# Fitting a helical minibinder to a DUF3617 protein

A tryptophan on a β-strand marked the binding site on the target, a DUF3617 family protein from Rhodobacterales. The site also offered methionines, glutamates, a tyrosine, a phenylalanine and an arginine to a 71-residue minibinder. All structures and binding effects described here came from computation, not measurement.

Target sequence: MRRTMSCLLMCLLASPAFAGPFDGRWELDPASCGAVYSEARVAIADDRIGFVESACRLTNPTAIRGMDSAVLYDMECSGEGMMECSGEGMTWSERILLARDGEAGLLIYSRGFASRRQRCPES

Starting binder: QSDEEIKKLAKSLIKDAKKYIEKKDFDGVRILEQIEFLEVVKASAKNEEIHELAKQIRRLFIFARALESKQ

Computed backbone of the complex, before any changes:
């Protein structure tokens, strides 16, 4: 009698990881989703958020009562600056609020300003 | 707003951002970034010269953020 249930159980635990609620490629204008380069592109995967020429780590997620679609984070960043810039000074920290706006919308609030991105369709 | 007008705006932004950074007027830099730079960003997707200017401006803003964070 052959029962290989142990192997099947391990395979069932390897479900495709669905990302956090903000994962995706996000653009200011959906027409830019196919572009090689976009100044307003935001790419989010788990605890990483990428902007053009900068990359950040999201830490200390904080839920907000009554706002199930929103999470507040600490954001620790590094990025490319000008030649005359301090090399060590190309790091910074800030707070960022991310919120979903329906299926296709991402709201971003940071540094006193809010903006909206739209999800890029899968290619 | 024409691409020529936006190129002029972008070049003006580079000059103004450098001036604000030199004076350590980070509120001035933030206003440039959030208000005037948006038009350059919108146009940069469709115009290569504007795109290259936008890169220069963004790197100035990144430098400003890093400089402010160290103060």
């Amino acid at each position: 009698m052959r029962r290989t249930m142990s192997c099947l159980l391990m395979c069932l635990l390897a479900s495709p990881a669905f990302a956090g609620p903000f994962d995706g490629r996000w653009e200011l204008d959906p027409a830019s989703c196919g572009a090689v380069y976009s100044e307003a592109r935001v790419a989010i995967a788990d605890d990483r958020i990428g902007f053009v020429e900068s990359a950040c780590r999201l830490t200390n997620p904080t839920a907000i009562r009554g706002m199930d679609s929103a999470v507040l984070y600490d954001m620790e960043c590094s990025g490319e600056g000008m030649m005359e810039c301090s090399g060590e000074g190309m790091t910074w920290s800030e707070r960022i609020l991310l919120a979903r706006d329906g299926e296709a919308g991402l709201l971003i609030y940071s540094r006193g300003f809010a903006s909206r991105r739209q999800r890029c369709p899968e290619s | 707003q024409s691409d020529e007008e936006i190129k002029k705006l972008a070049k003006s932004l580079i000059k103004d951002a450098k001036k604000y950074i030199e004076k350590k007027d980070f509120d001035g830099v933030r206003i440039l970034e959030q208000i005037e730079f948006l038009e350059v960003v919108k146009a940069s997707a469709k115009n290569e010269e504007i795109h290259e200017l936008a890169k220069q401006i963004r790197r100035l803003f990144i430098f400003a953020r890093a400089l402010e964070s160290k103060q």

The binder's helix 3 initially ran from the target's Tyr37, past Glu39 and Glu53, to Met90 and the tryptophan, Trp92. Helix 2 touched the target's Glu39, Ala40, Arg111 and Phe113. Each mutant carried swaps made in the best binder so far, called the working design.

## 1. E68D and S69T

Against the starting design, E68D with S69T was predicted to bind worse. In helix 3, Glu68 had grazed the target's Arg111, and Ser69 had rested on its Trp92. The mutant could not be placed reliably and was dropped. Aspartate and β-branched threonine both suit helices poorly, so either may have contributed.

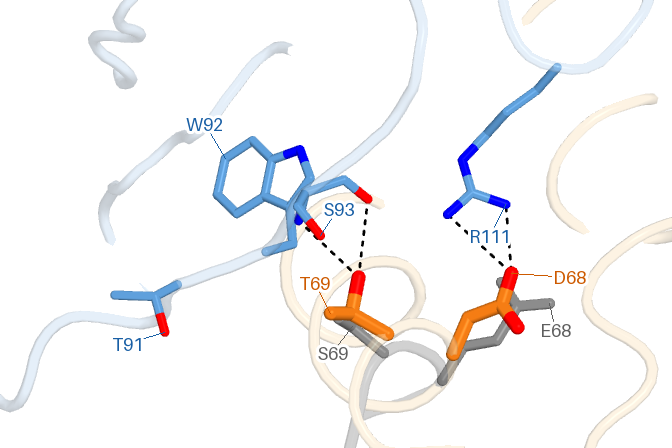
E68D and S69T near Thr91, Trp92 and Arg111, with old side chains gray, new ones orange and target residues blue. In every panel, a dashed line is a polar contact in that particular model; the text follows the consensus of the predictions, so the two can differ.

## 2. Q34H and I35Y

The predicted effect of Q34H with I35Y on affinity was beneficial. In helix 2, His34 kept the glutamine's contact with the target's Phe113, and Tyr35 joined it where isoleucine had lacked a steady partner. Two rings plausibly suited this aromatic surface. Elsewhere, binder Glu48 reached target Tyr37, while binder His51 and Arg58 gained hydrogen bonds to target Glu39. Both swaps were kept.

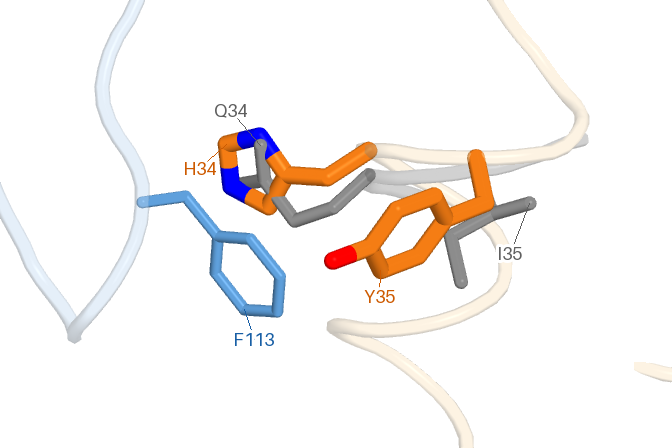
Q34H and I35Y beside the target's Phe113.

## 3. H51K and R59Q

The H51K and R59Q swaps reduced predicted affinity. In helix 3, His51 had touched the target's Tyr37 and hydrogen-bonded to its Glu39, while Arg59 had formed a salt bridge with target Glu53. Losing either the ring or the charge pair could have mattered, but no dependable binding arrangement emerged. Neither swap was retained.

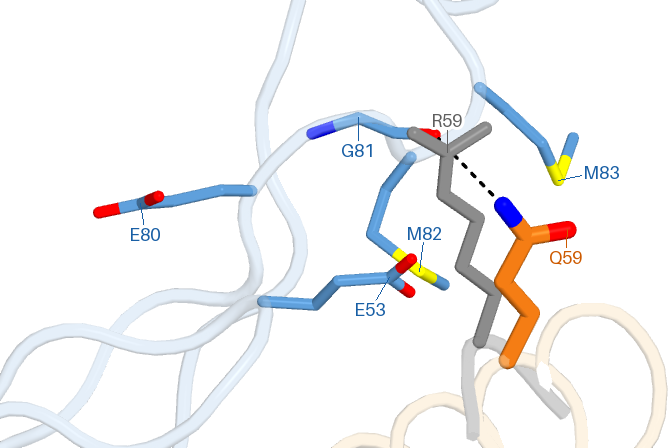
R59Q near the target's Glu53, Glu80 and Gly81.

## 4. S44F and F63D

Modelling placed S44F with F63D far below the working design, which stood. Ser44, in helix 2, had only brushed the target's Tyr37 and Glu39; Phe63, in helix 3, had lain against its Met82 and Met90. The mutant's placement was uncertain. Added bulk at 44 or negative charge near an acidic target loop might have been responsible.

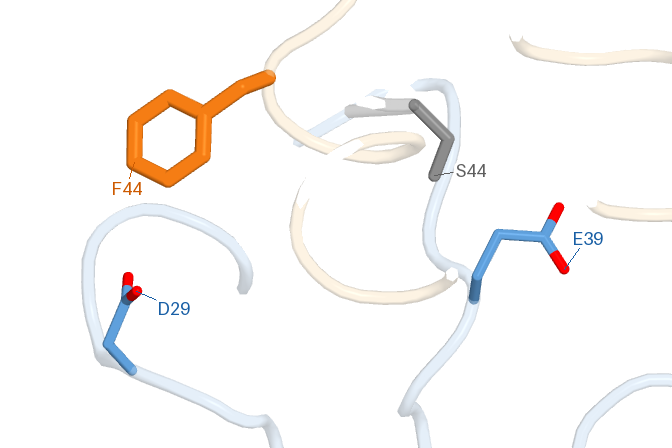
S44F near the target's Asp29 and Glu39, with the mutant laid onto the earlier design's pose.

## 5. R58P and R59Q

R58P with R59Q greatly weakened predicted binding. The binder's Arg58 had hydrogen-bonded to the backbone of target Glu39, and Arg59 had paired with target Glu53. The mutant found no convincing position and was discarded. Proline probably disturbed helix 3, although the pair also removed two positive charges facing glutamates.

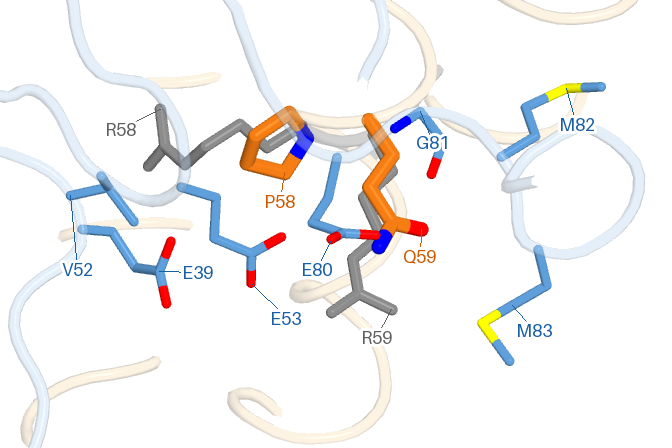
R58P and R59Q overlaid on the earlier pose, near the target's Glu39, Val52 and Glu53.

## 6. A66M

Compared with the working design, A66M was computed to be worse. Like alanine, methionine at this helix 3 position touched the target's Met90. Far along the helix, however, Glu48 lost target Tyr37, and His51 lost its hydrogen bond to target Glu39. The larger side chain may have shifted the helix. Alanine stayed.

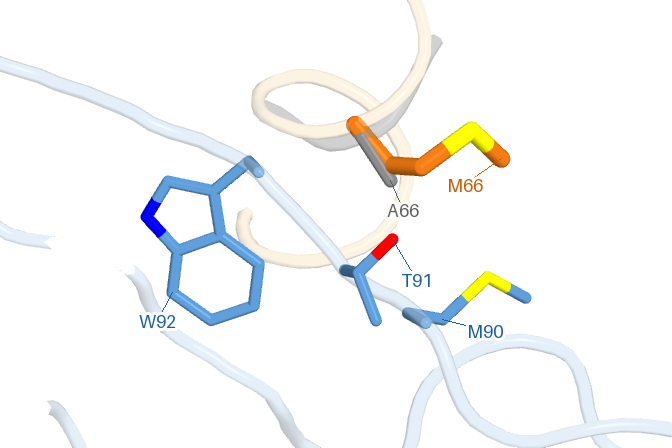
A66M beside the target's Met90, Thr91 and Trp92.

## 7. F63K

The expected effect of F63K on affinity was favorable, and the swap was adopted. Lysine kept the contact with the target's Met90 but lost that with its Met82, so contacts alone did not explain the gain. Lysine can pack through its hydrocarbon stem, and its positive tip may have suited the glutamate-rich loop nearby.

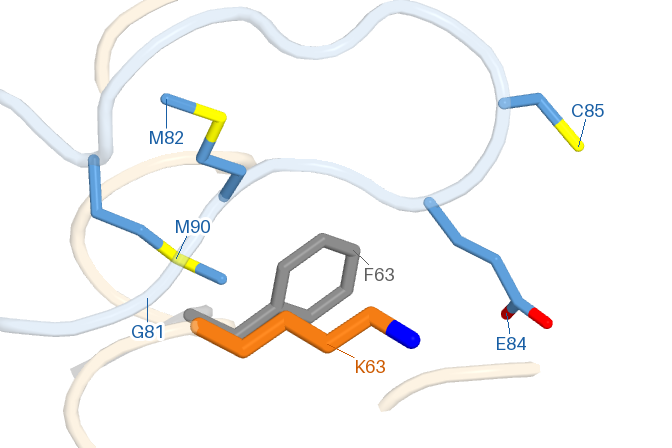
F63K among the target's Met82, Glu84 and Met90.

## 8. K63R and A66D

The K63R and A66D swaps lowered modelled affinity and were set aside. Both positions still touched the target's Met90, and Asp66 added a hydrogen bond to the backbone of target Thr91. That bond may not have repaid the cost of placing a carboxylate against methionine, though arginine's share was not isolated.

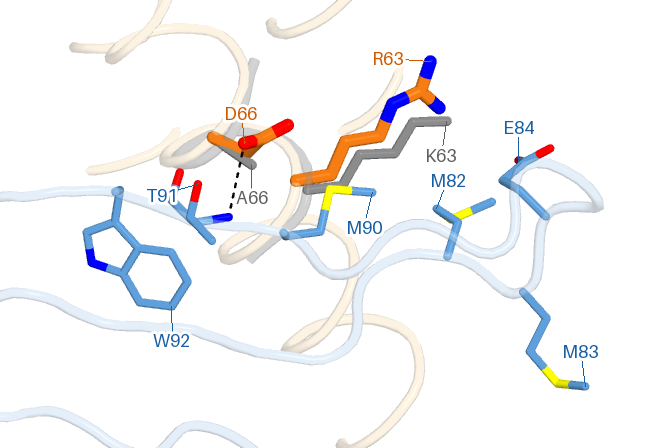
K63R and A66D near the target's Glu84, Met90 and Thr91.

## 9. D27H

Prediction placed D27H about level with the working design, so it was not kept. Asp27, in helix 2, had no stable partner, and histidine just reached the target's Phe113. Binder Ile31 also met that ring, and binder Arg59 gained a salt bridge to target Glu80. These extra contacts brought no clear advantage.

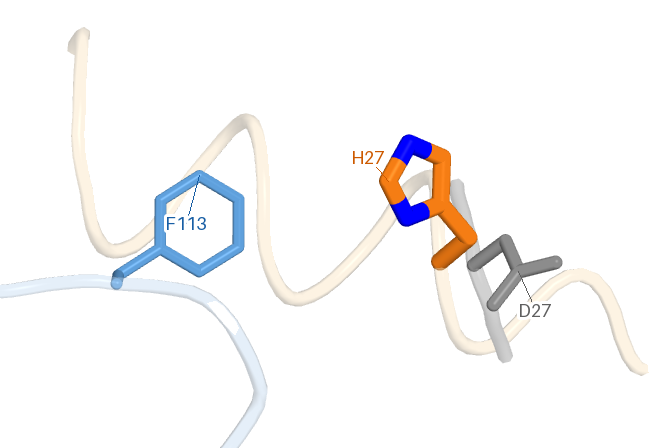
D27H beside the target's Phe113.

## 10. V41K and I62K

V41K with I62K sharply weakened modelled binding. Val41, in helix 2, had leaned on the target's Glu39, while Ile62, in helix 3, had nestled among its Glu53, Met90 and Trp92. No trustworthy complex emerged, and both swaps were dropped. Burying lysine's charge may have cost more than the neighboring glutamates could return.

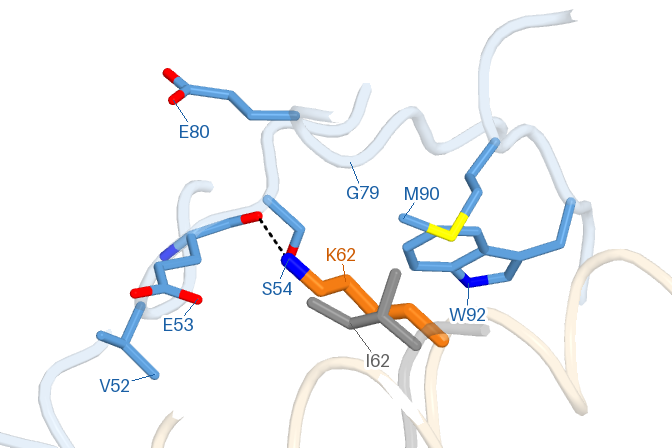
I62K among the target's Glu53, Met90 and Trp92.

## 11. H34D, K55Y and S69F

Relative to the working design, H34D with K55Y and S69F was predicted to be far worse. The binder's His34 had contacted target Phe113, and Lys55 had skimmed target Glu39 and Glu53. Binder Ser69 had touched the target's Trp92 and hydrogen-bonded to its Thr91 backbone. With three changes and no reliable structure, the cause remained unresolved. None was kept.

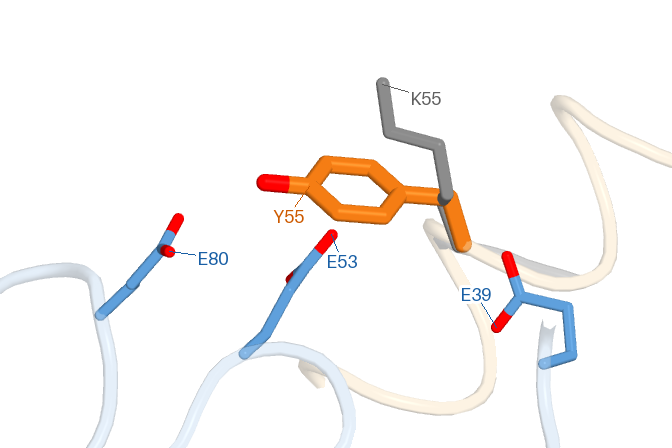
K55Y superimposed on the earlier pose, near the target's Glu39, Glu53 and Glu80.

## 12. R30F and I31K

The computed effect of R30F with I31K on affinity was beneficial. In helix 2, Arg30 had pressed against the target's Arg111, bringing two positive charges together. Phenylalanine preserved the contact and presumably relieved the repulsion. Lys31 lightly touched target Phe113, where isoleucine had made no lasting contact. Both were carried forward, their contributions unseparated.

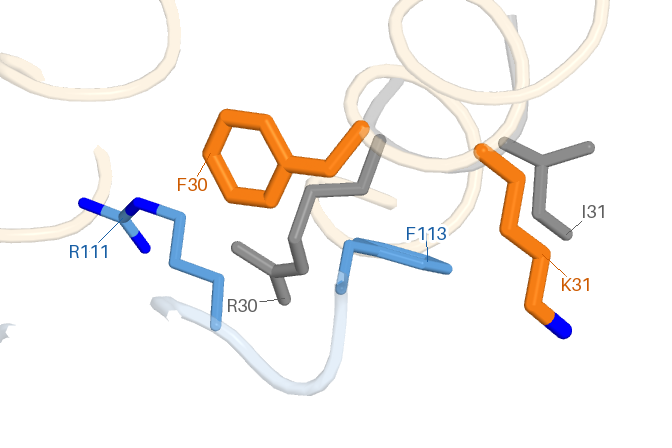
R30F and I31K beside the target's Arg111 and Phe113.

## 13. D27H, A45V and F61A

The D27H, A45V and F61A swaps enhanced predicted affinity, and all were adopted. Unlike aspartate, His27 settled against the target's Phe113, as binder Lys31 now did too. In helix 2, Val45 remained as peripheral as alanine, grazing the target's Ser32, Ala35 and Tyr37. Position 61, in helix 3, had no steady target contact before or after. D27H alone had been neutral in an earlier background, so it could not simply be credited.

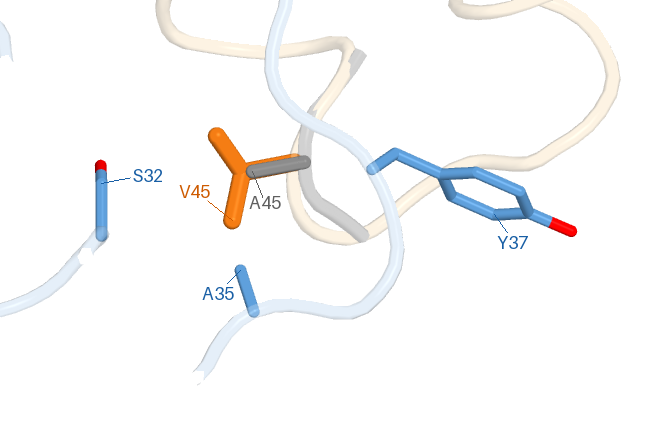
A45V near the target's Ser32, Ala35 and Tyr37.

## 14. F30R and H34Q

Calculation put F30R with H34Q far below the working design, and both reversions were rejected. Arg30 kept the target's Arg111 but lost its Phe113. Gln34 still touched Phe113 but lacked histidine's packing and backbone hydrogen bond with target Ala114. The binder's His27 and Lys31 also left Phe113, and its Glu68 lost a salt bridge to Arg111, suggesting that these contacts supported one another.

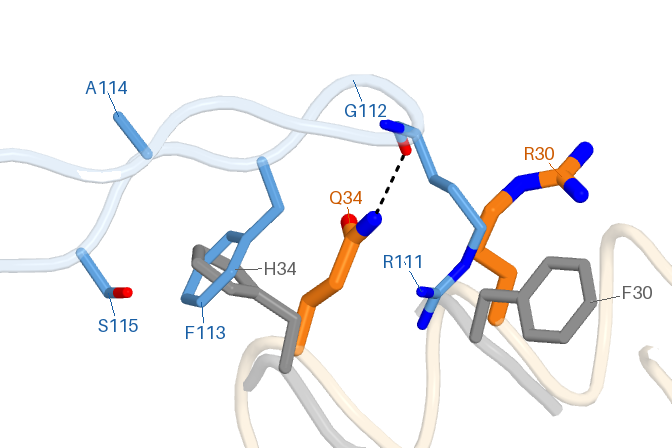
F30R and H34Q near the target's Arg111, Phe113 and Ala114.

## 15. H51Y and K63L

H51Y with K63L weakened predicted binding. Tyr51 preserved histidine's contact with the target's Tyr37 but not the hydrogen bond to its Glu39. Leu63 only brushed target Met83 and Met90, whereas lysine had packed against Met90. Either loss could have accounted for the decline, and the working design stood.

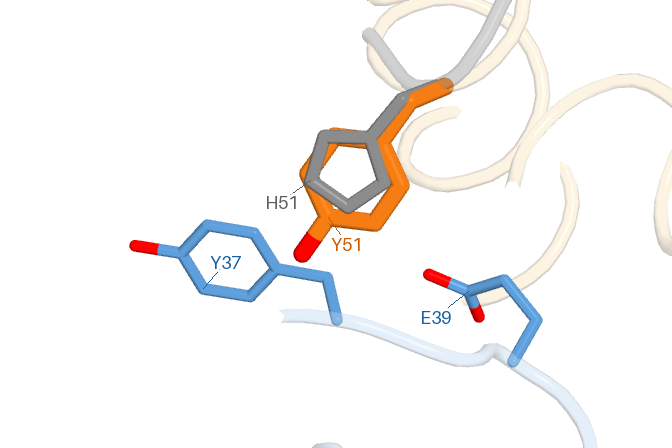
H51Y beside the target's Tyr37 and Glu39.

## 16. E48M

Set against the working design, E48M was computed to be far worse. Glu48, early in helix 3, had rested on the target's Tyr37. Methionine found no stable partner, and binder His51 lost its hydrogen bond to target Glu39. Glutamate, which was retained, apparently helped seat this end of the helix.

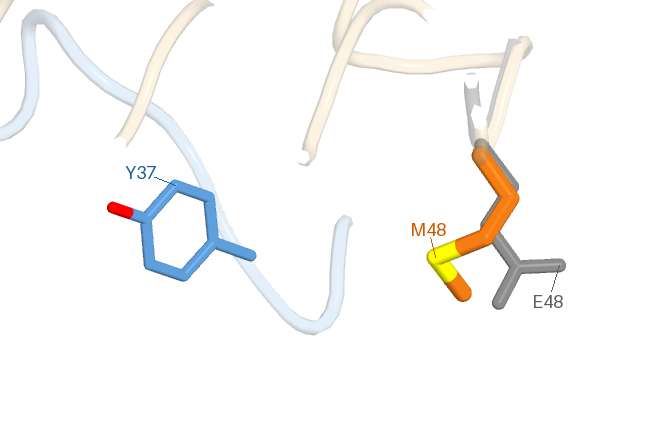
E48M beside the target's Tyr37.

## 17. K55H and R65Y

The predicted effect of K55H with R65Y on affinity was detrimental. In helix 3, His55 hydrogen-bonded to the target's Glu39 and Glu53, which lysine had scarcely reached. Tyr65 stayed against target Trp92 and Arg111, replacing a like-charge encounter with a hydrogen bond to Arg111. These local contacts did not explain the decline. However, binder Lys70 lost its salt bridge to target Glu88, and removing two positive charges may have hurt at this acidic site. Neither swap was kept.

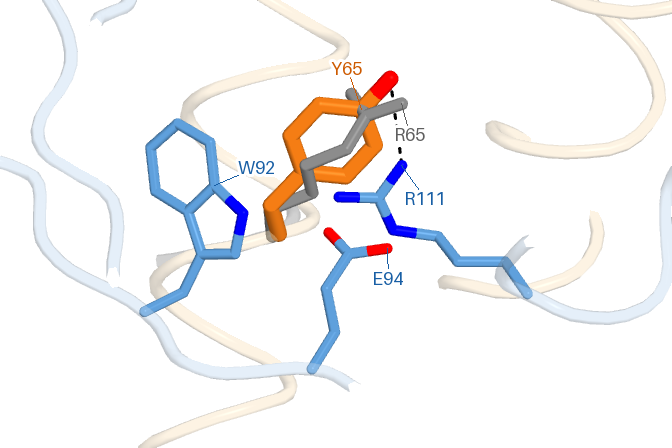
R65Y near the target's Trp92, Glu94 and Arg111.

## What the target asked of a binder

The best design was mutant 13, predicted to bind far better than the start. It carried D27H, R30F, I31K, Q34H, I35Y, A45V, F61A and F63K.

Final binder: QSDEEIKKLAKSLIKDAKKYIEKKDFHGVFKLEHYEFLEVVKASVKNEEIHELAKQIRRLAIKARALESKQ

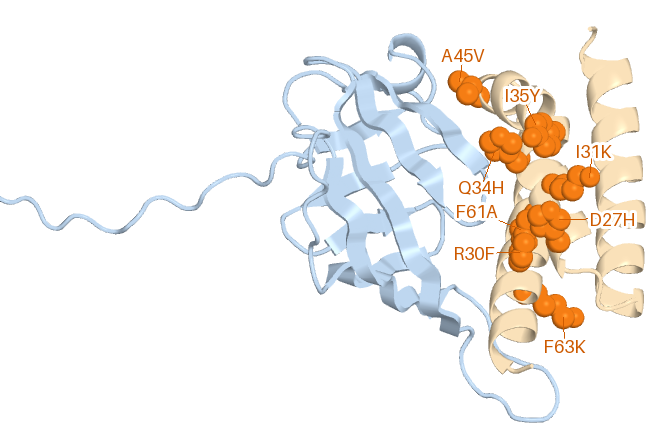
The final complex, with the target pale blue, the binder pale orange and side chains that differ from the start as orange spheres.

On helix 2, the predictions favored rings around the target's Phe113: His27, Phe30, His34 and Tyr35, accompanied by Lys31. Phe30 also gave target Arg111 an uncharged neighbor, and His34 bonded to the backbone of target Ala114. The evidence supported these residues in combination.

On helix 3, they favored Glu48 and His51 at the target's Tyr37 and Glu39, and lysine at 63 and a small alanine at 66 against its Met90. The best design also retained hydrophobic Ile62 and small, polar Ser69 beside target Trp92, while Arg58, Arg59 and Lys70 paired with the target's Glu39, Glu53 and Glu88, respectively.

Single swaps argued against methionine at 48 or 66. Combined swaps cautioned, less specifically, against proline within helix 3, lysine at the packing positions 41 and 62, arginine at 30, and aspartate at 34, 63 or 66. Overall, the predictions favored keeping both ends of helix 3 in contact over gaining local hydrogen bonds at their expense.